User: What surface does this nanobody cover on its target, a gp53-like domain-containing protein from Bacteroides?

Target: SSLGTKAAQIKEQNLGQNGYRKYEDGLLIQWGYMSPNSMNSTTGEQNVFLSTSFYNDTYTVITTVISSHTLPIVKEIVKKYTSYFITKSIQYGTIAGESYGWFAIDKWKL

Starting nanobody: QVQLQESGGGLVQAGGSLRLSCAASGTTGKIILMGWYRQAPGKERELVASIASSRRADYADSVKGRFTISRDNAKNTVYLQMNSLKPEDTAVYYCAVVVLSGGENPEKYMYWGQGTQVTVSS

Structure prediction before any mutation:
């Protein structure tokens, strides 16, 4: 099938657990997994470093948490840079560390 | 072990300039980000500037237009040119690098230098 010839061509990719896909038209999709190992235990903040940079800091990030606790944990996005973003872990005003996945999308070029 | 060798700090009068450098060695993975953070007494450590291997850079708003970060990928060295220094720039400046670990489930680890004092007198 030639269905792939009608989609934007892939410029480069790494499909590992902390990976990305760049398209020739400028689209960039990234994803990853974070353990709480580097989380600041006082603030709940954690740097999440991207595998490759977005064009600017306007990209969208979502996070997903799978928790064994009965109370939910939220990973708030508190700051974004072209090469990393900062999450904050919140559970009813306290700090709790859980692993999470994340997904980010925007452009690597205009 | 990752080792970071910082240099270039010191005392300077307001309006002056300093150039910090930091060489990284001992890595077992790829250095995907290099940068400078600073911590003034009683304050949290904050980003000053960071630069990816592509040379795309991020700056704190308070230093934009005055500080320039650059890197030499062949030497694994990052530089921070600090111009038009102000007393509020006084802090310990820490070099940092982010290394992508190897293995089946690679993670990104941040390593810190020992810090170098920058003091800007009025």
């Amino acid at each position: 099938s030639s269905l792939g010839t009608k989609a934007a061509q892939i410029k480069e990719q790494n499909l590992g657990q902390n990976g990305y896909r760049k398209y020739e038209d400028g689209l960039l999709i990234q994803w990853g997994y974070m353990s709480p190992n580097s989380m600041n235990s006082t603030t709940g903040e954690q740097n999440v470093f991207l595998s490759t940079s977005f064009y600017n800091d306007t990209y969208t990030v979502i996070t997903t948490v799978i928790s064994s606790h009965t109370l939910p944990i939220v990973k708030e996005i508190v700051k974004k840079y072209t090469s990393y973003f900062i999450t904050k872990s919140i559970q009813y005003g306290t700090i709790a560390g859980e692993s999470y996945g994340w997904f980010a999308i925007d452009k690597w070029k205009l | 072990q990752v080792q970071l060798q910082e240099s270039g700090g010191g005392l300077v009068q307001a309006g002056g300039s300093l150039r910090l450098s930091c060489a990284a060695s001992g890595t077992t993975g790829k250095i995907i980000l290099m940068g400078w953070y600073r911590q003034a007494p009683g304050k949290e450590r904050e980003l000053v500037a960071s630069i990816a291997s592509s040379r795309r850079a991020d700056y704190a708003d308070s230093v934009k237009g005055r500080f320039t970060i650059s890197r030499d990928n062949a030497k694994n060295t990052v530089y921070l040119q600090m111009n038009s220094l102000k007393p509020e720039d006084t802090a310990v400046y820490y070099c940092a690098v982010v290394v992508l670990s190897g293995g089946e489930n690679p993670e990104k680890y941040m390593y810190w230098g020992q810090g170098t004092q920058v003091t800007v007198s009025s």

Advisor: It covers mostly loops, around target Q17, S51 and T82, plus the target's strand residues F49 and Y84. Numbering runs sequentially along each chain, not by an antibody scheme. All structures and outcomes here are computed, not measured.

User: Would L33T, N105L and K108P together be a step backward for this binder?

Advisor: Yes, predicted binding worsens sharply. Binder L33 rests against target F49, S83 and Y84, K108 hydrogen-bonds to target S51 and the F49 backbone, and N105 grazes target Q17. The mutant has no reliable placement, and the blame cannot be divided.

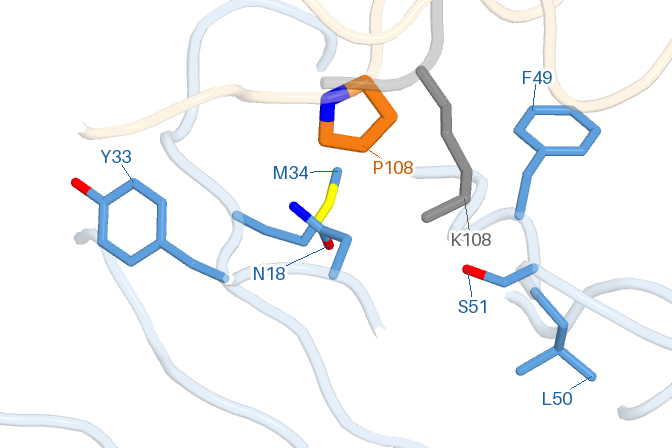
K108P near target F49, L50 and S51, with the old side chain gray, the new orange and target residues blue. Dashes in these pictures mark polar contacts in a single prediction; the discussion ignores those that don't recur across predictions.

User: I'm tempted to drop the I32L, D58N, V98Y mutant. Would I miss a better binder?

Advisor: No, drop it; modelled binding declines steeply. Binder I32 brushes target L50, D58 hydrogen-bonds to target T82, and V98 lies against target F49. The mutant's pose is uncertain, and any of these edits could be responsible.

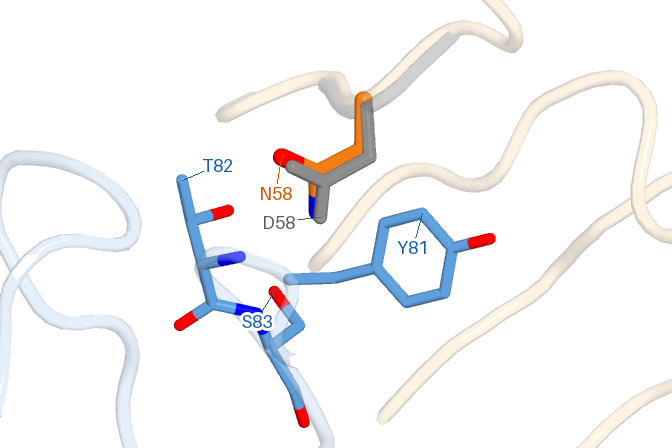
D58N overlaid on the earlier pose, beside target Y81, T82 and S83.

User: Is D58S a poorer binder than the parent sequence?

Advisor: Yes, it is predicted to be far poorer, with no dependable pose. Binder D58 sits against target Y81 and hydrogen-bonds to both the side chain and backbone of target T82. Serine, shorter and uncharged, probably cannot reproduce that arrangement.

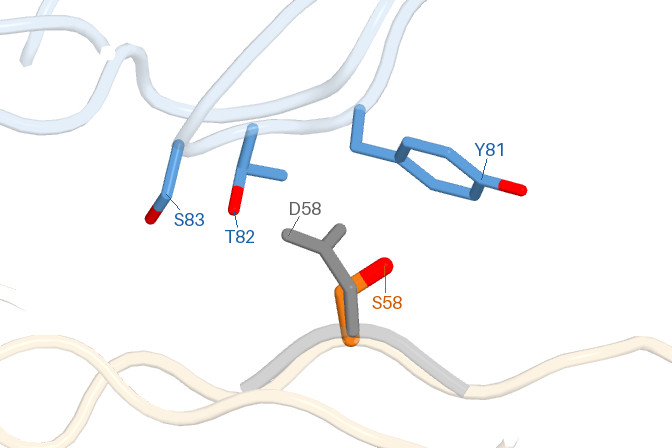
D58S overlaid on the earlier pose, near target Y81 and T82.

User: True or false: relative to the parent sequence, R56F would favor binding.

Advisor: False; it is expected to disfavor binding. Binder R56 hydrogen-bonds to the target's F54 backbone and lies along target F54, Y55 and T82. The mutant's contacts are uncertain, but phenylalanine's side chain cannot donate that bond, which may explain the loss.

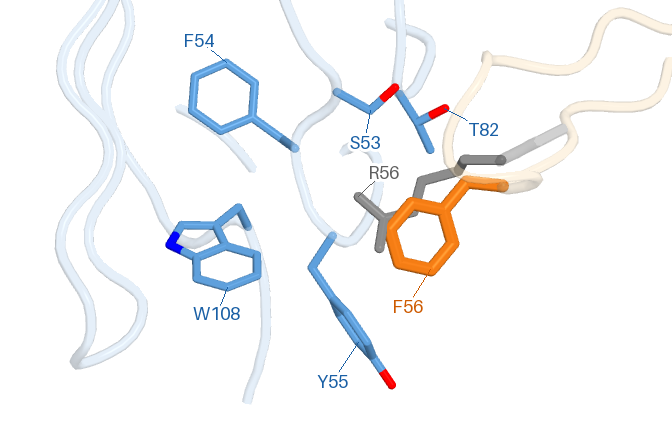
R56F among target F54, Y55, T82 and W108.

User: Would I32T be a step backward?

Advisor: Yes, computed binding worsens greatly, and no convincing pose emerges. Binder I32, in CDR1, only skims target L50, so its contacts do not explain the result.

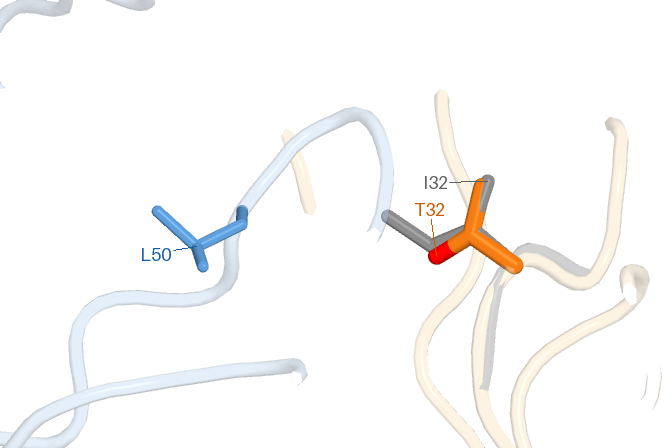
I32T overlaid on the earlier pose, beside target L50.

User: If I drop A52S, do I miss a better binder?

Advisor: Yes, keep it; it is predicted to bind better and becomes the parent sequence. Both side chains at this CDR2 position just graze target S53 and S83, and binder R56 loses its packing against target T82. A hydroxyl may suit these polar neighbors, but the contacts show no clear cause.

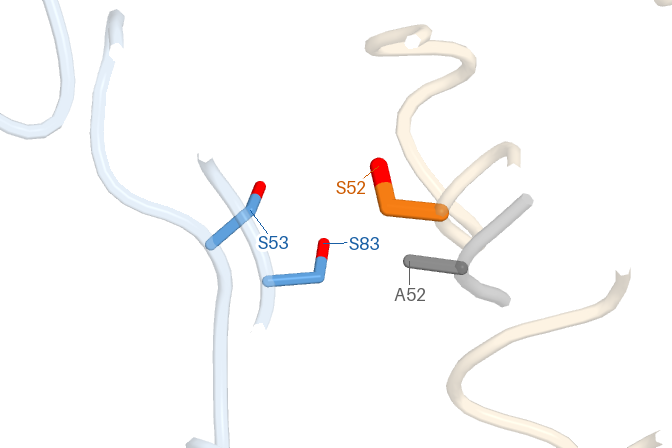
A52S beside target S53 and S83.

User: Is S52Y with K108L a poorer binder than the new parent sequence?

Advisor: Yes, much poorer in the prediction, with no trustworthy placement. Tyrosine may crowd target S53 and S83, while leucine cannot make binder K108's side-chain hydrogen bonds to target S51 and the F49 backbone. Either could matter.

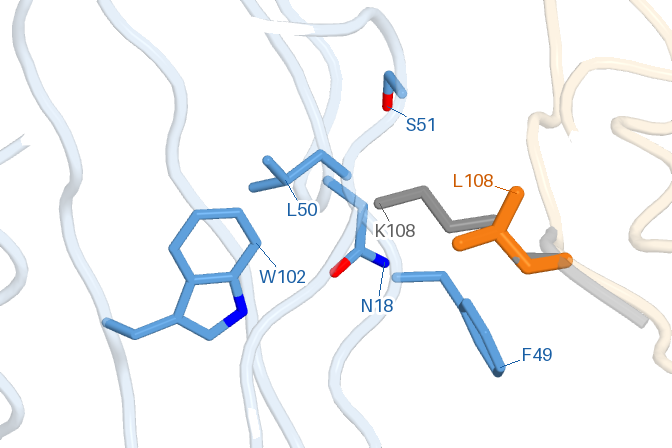
K108L overlaid on the earlier pose, near target F49, L50 and S51.

User: True or false: L33R would favor binding.

Advisor: False; modelled binding is strongly disfavored, and the pose is unresolved. Binder L33, in CDR1, meets the aromatic target residues F49 and Y84, a patch that probably accommodates a long, charged side chain badly.

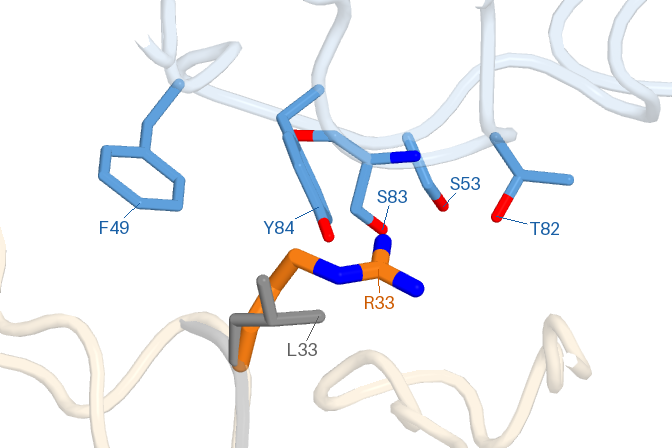
L33R overlaid on the earlier pose, facing target F49, S83 and Y84.

User: Would P106N set this binder back?

Advisor: No, it is a predicted step forward and joins the parent sequence. The CDR3 proline rests on target N14, whereas asparagine hydrogen-bonds to target N14 and the N18 backbone, suggesting that an amide suits this polar edge. Binder N105 also engages target Q17 and N18, and binder R56 regains target T82, though binder K108 loses its bond to target F49.

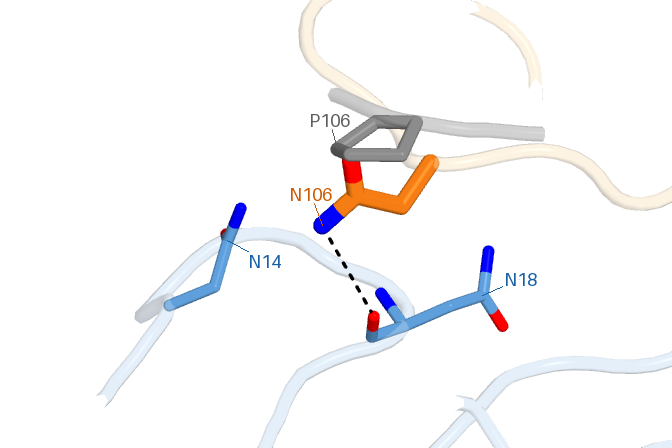
P106N beside target N14 and N18.

User: I'm tempted to drop E104S. Would that mean missing a better binder?

Advisor: No, expected binding is about the same, so the parent sequence stays. Either residue only brushes target G16 and Q17. Added packing elsewhere, including binder I32 against target S51, brings no clear benefit.

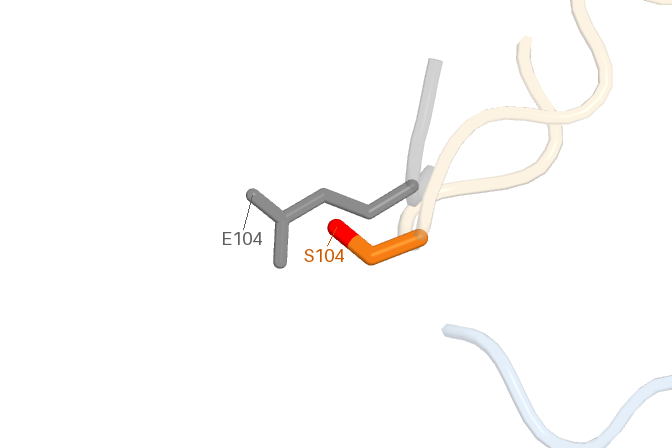
E104S, with no target residue close enough to draw.

User: Is R56D a poorer binder than the parent sequence?

Advisor: Yes, far poorer, as computed. Aspartate touches target S53 but gives up arginine's bond to the target's F54 backbone and its packing against target F54, Y55 and T82. Together with R56F, this suggests the site needs a long hydrogen-bond donor.

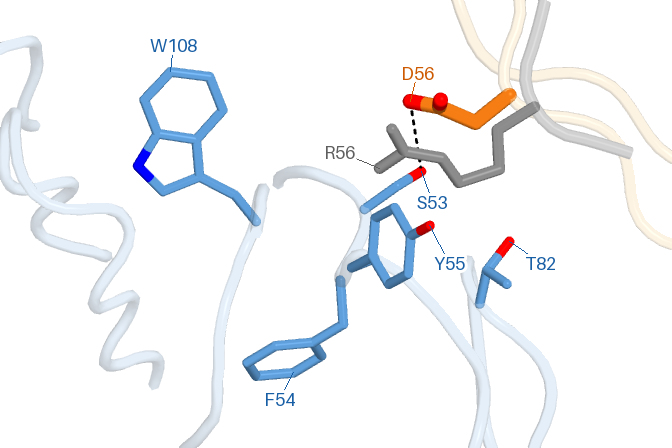
R56D near target S53, F54, Y55 and T82.

User: True or false: L33S with K108N would favor binding.

Advisor: False; the pair heavily disfavors predicted binding and leaves the pose in doubt. Both original side chains lean on target F49, so shorter polar replacements plausibly uncover its ring, though their effects cannot be separated.

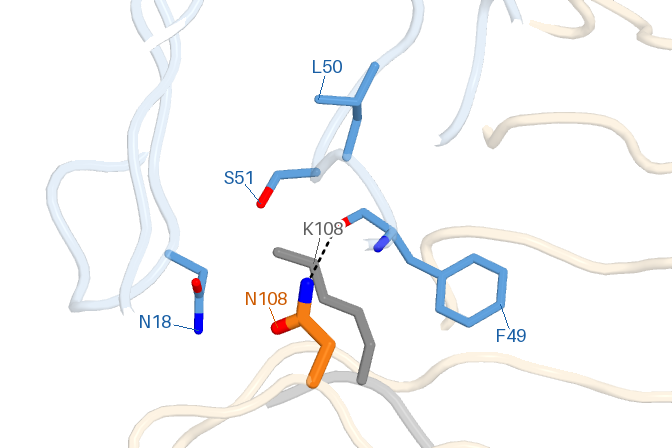
K108N near target N18, F49, L50 and S51.

User: Would R56K, D58S and N106G be a step backward?

Advisor: Yes, a large one in modelled binding, with no settled pose. The replaced residues hydrogen-bond to target F54, T82, N14 and N18. D58S is damaging alone in the starting sequence, so this says little about lysine or glycine.

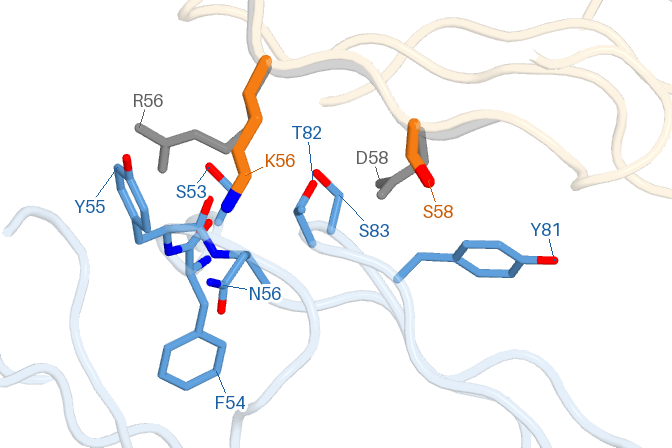
R56K and D58S overlaid on the earlier pose, near target F54, Y55, Y81 and T82.

User: Would leaving out L33V cost me a better binder?

Advisor: No, leave it out; predicted binding declines. Valine merely grazes target S83, losing leucine's contact with target F49 and Y84. Being hydrophobic seems insufficient here without leucine's reach.

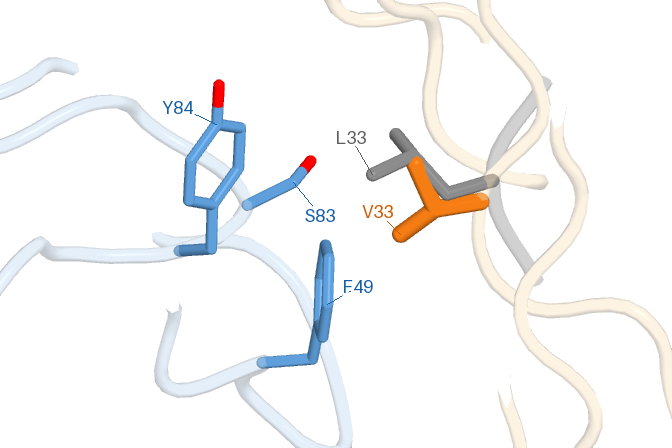
L33V facing target F49, S83 and Y84.

User: Is the E104Y, N105S, E107Q mutant a poorer binder?

Advisor: No, it is computed to be better, and all three CDR3 edits carry forward. Binder Y104 settles against target G16 and Q17, which glutamate only skims, and forms a backbone-to-backbone hydrogen bond with Q17. Binder S105 keeps a backbone bond to target N18 but loses packing against Q17, and binder Q107 stays peripheral. Binder K108 also regains its bond to target F49. The tyrosine is a plausible contributor, but no mutant isolates it.

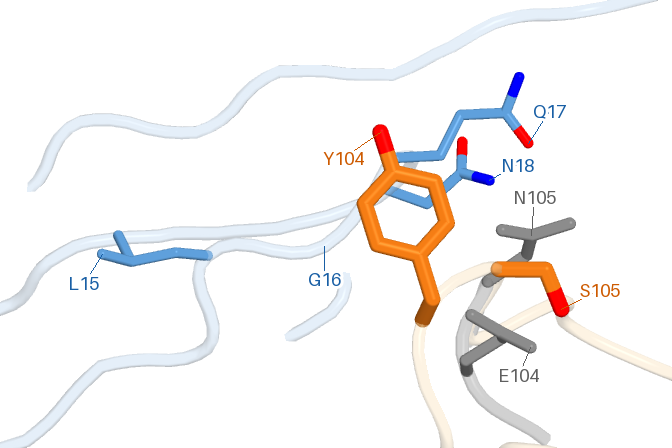
E104Y and N105S along target L15, G16, Q17 and N18.

User: True or false: S54D with L100S would favor binding.

Advisor: True, according to the prediction, and both enter the parent sequence. Binder D54, in CDR2, hydrogen-bonds to target S53 just as serine does. In CDR3, S100 loses leucine's faint contact with target S51, and binder K108's bond to target F49 disappears again. These contacts leave the gain unexplained.

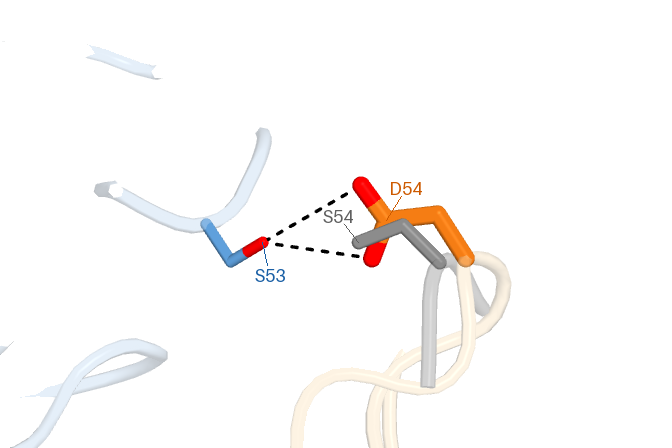
S54D beside target S53.

User: Would V98W with K108M be a step backward?

Advisor: Yes, expected binding worsens severely. Tryptophan retains valine's contact with target F49, but methionine trades lysine's hold on target F49 and S51 for contact with N18. Binder Y37 and Y104 also lose their bonds to target Y84 and Q17, respectively, suggesting that the pair shifts the wider interface.

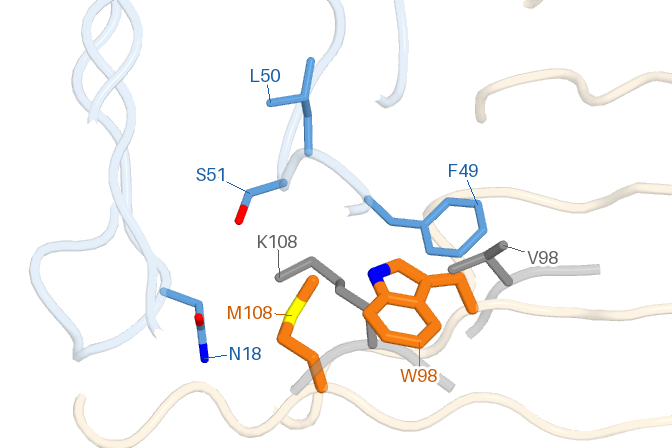
K108M and V98W near target N18, F49 and S51.

User: I'm inclined to drop L33E. Would I miss a better binder?

Advisor: No, drop it; computed binding falls sharply. Glutamate hydrogen-bonds to target S83 but abandons leucine's packing against target F49 and Y84, and binder Y37 and L47 also lose their hold on Y84. A new polar bond apparently cannot repay the lost nonpolar contact.

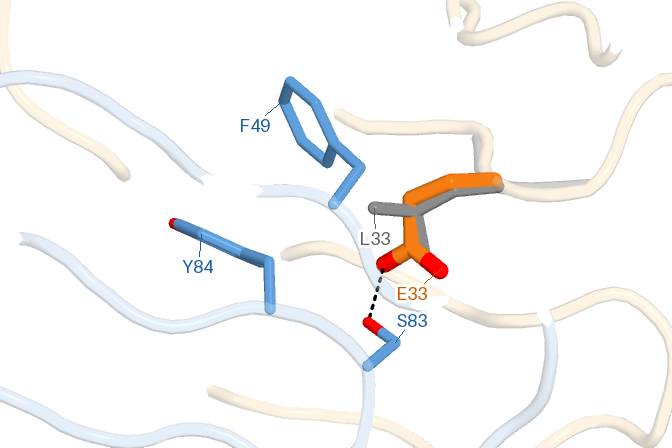
L33E facing target F49, S83 and Y84.

User: Is D58E a poorer binder than the parent sequence?

Advisor: Yes, it is modelled as poorer. Glutamate still lies against target Y81 and T82 but loses aspartate's hydrogen bonds to T82. The charge is unchanged, so side-chain length probably matters.

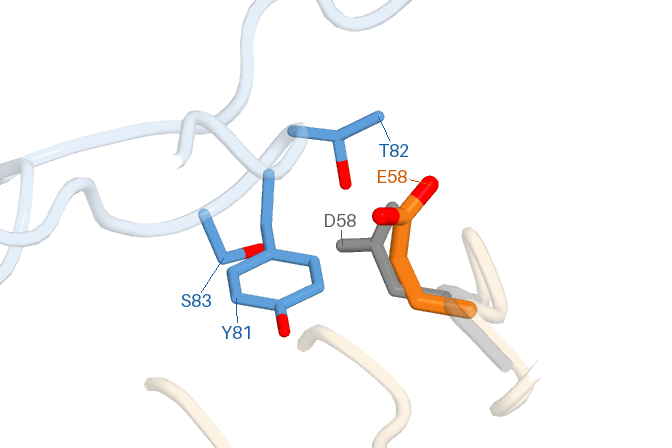
D58E beside target Y81, T82 and S83.

User: Which design is best overall?

Advisor: The one carrying A52S, S54D, L100S, E104Y, N105S, P106N and E107Q. It is predicted to bind far better than the start, with a confidently modelled interface.

Final nanobody: QVQLQESGGGLVQAGGSLRLSCAASGTTGKIILMGWYRQAPGKERELVASISSDRRADYADSVKGRFTISRDNAKNTVYLQMNSLKPEDTAVYYCAVVVSSGGYSNQKYMYWGQGTQVTVSS

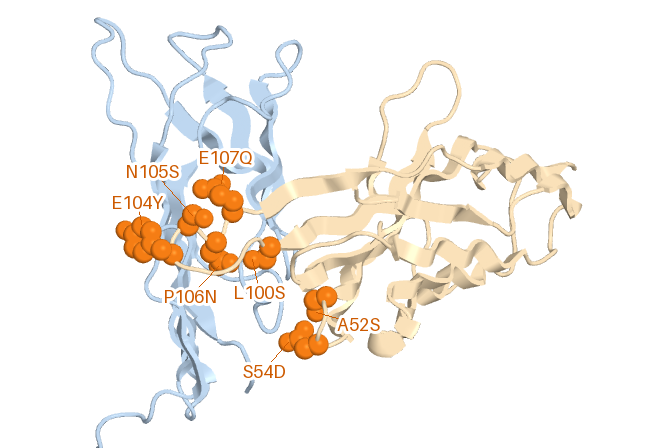
The final complex, target pale blue and binder pale orange, with side chains that differ from the start as orange spheres.

User: What does this target want from a binder?

Advisor: The predictions favor nonpolar cover for target F49 and Y84, supplied by binder L33, L47, V98 and M110, with binder Y37 hydrogen-bonding to Y84. Beside that patch, they favor a long donor, binder R56, for the target's F54 backbone, and a short carboxylate, binder D58, for target T82. Binder K108 appears worth keeping against target F49 and S51, although it is never edited alone.

The predicted gains lie around this core: serine at binder position 52, asparagine at 106 facing target N18, and the grouped edits S54D with L100S, and E104Y with N105S and E107Q. The predictions argue against shortening or charging binder L33, putting phenylalanine or aspartate at 56, changing the side-chain length at 58, and placing threonine at 32, however slight that position's contact looks.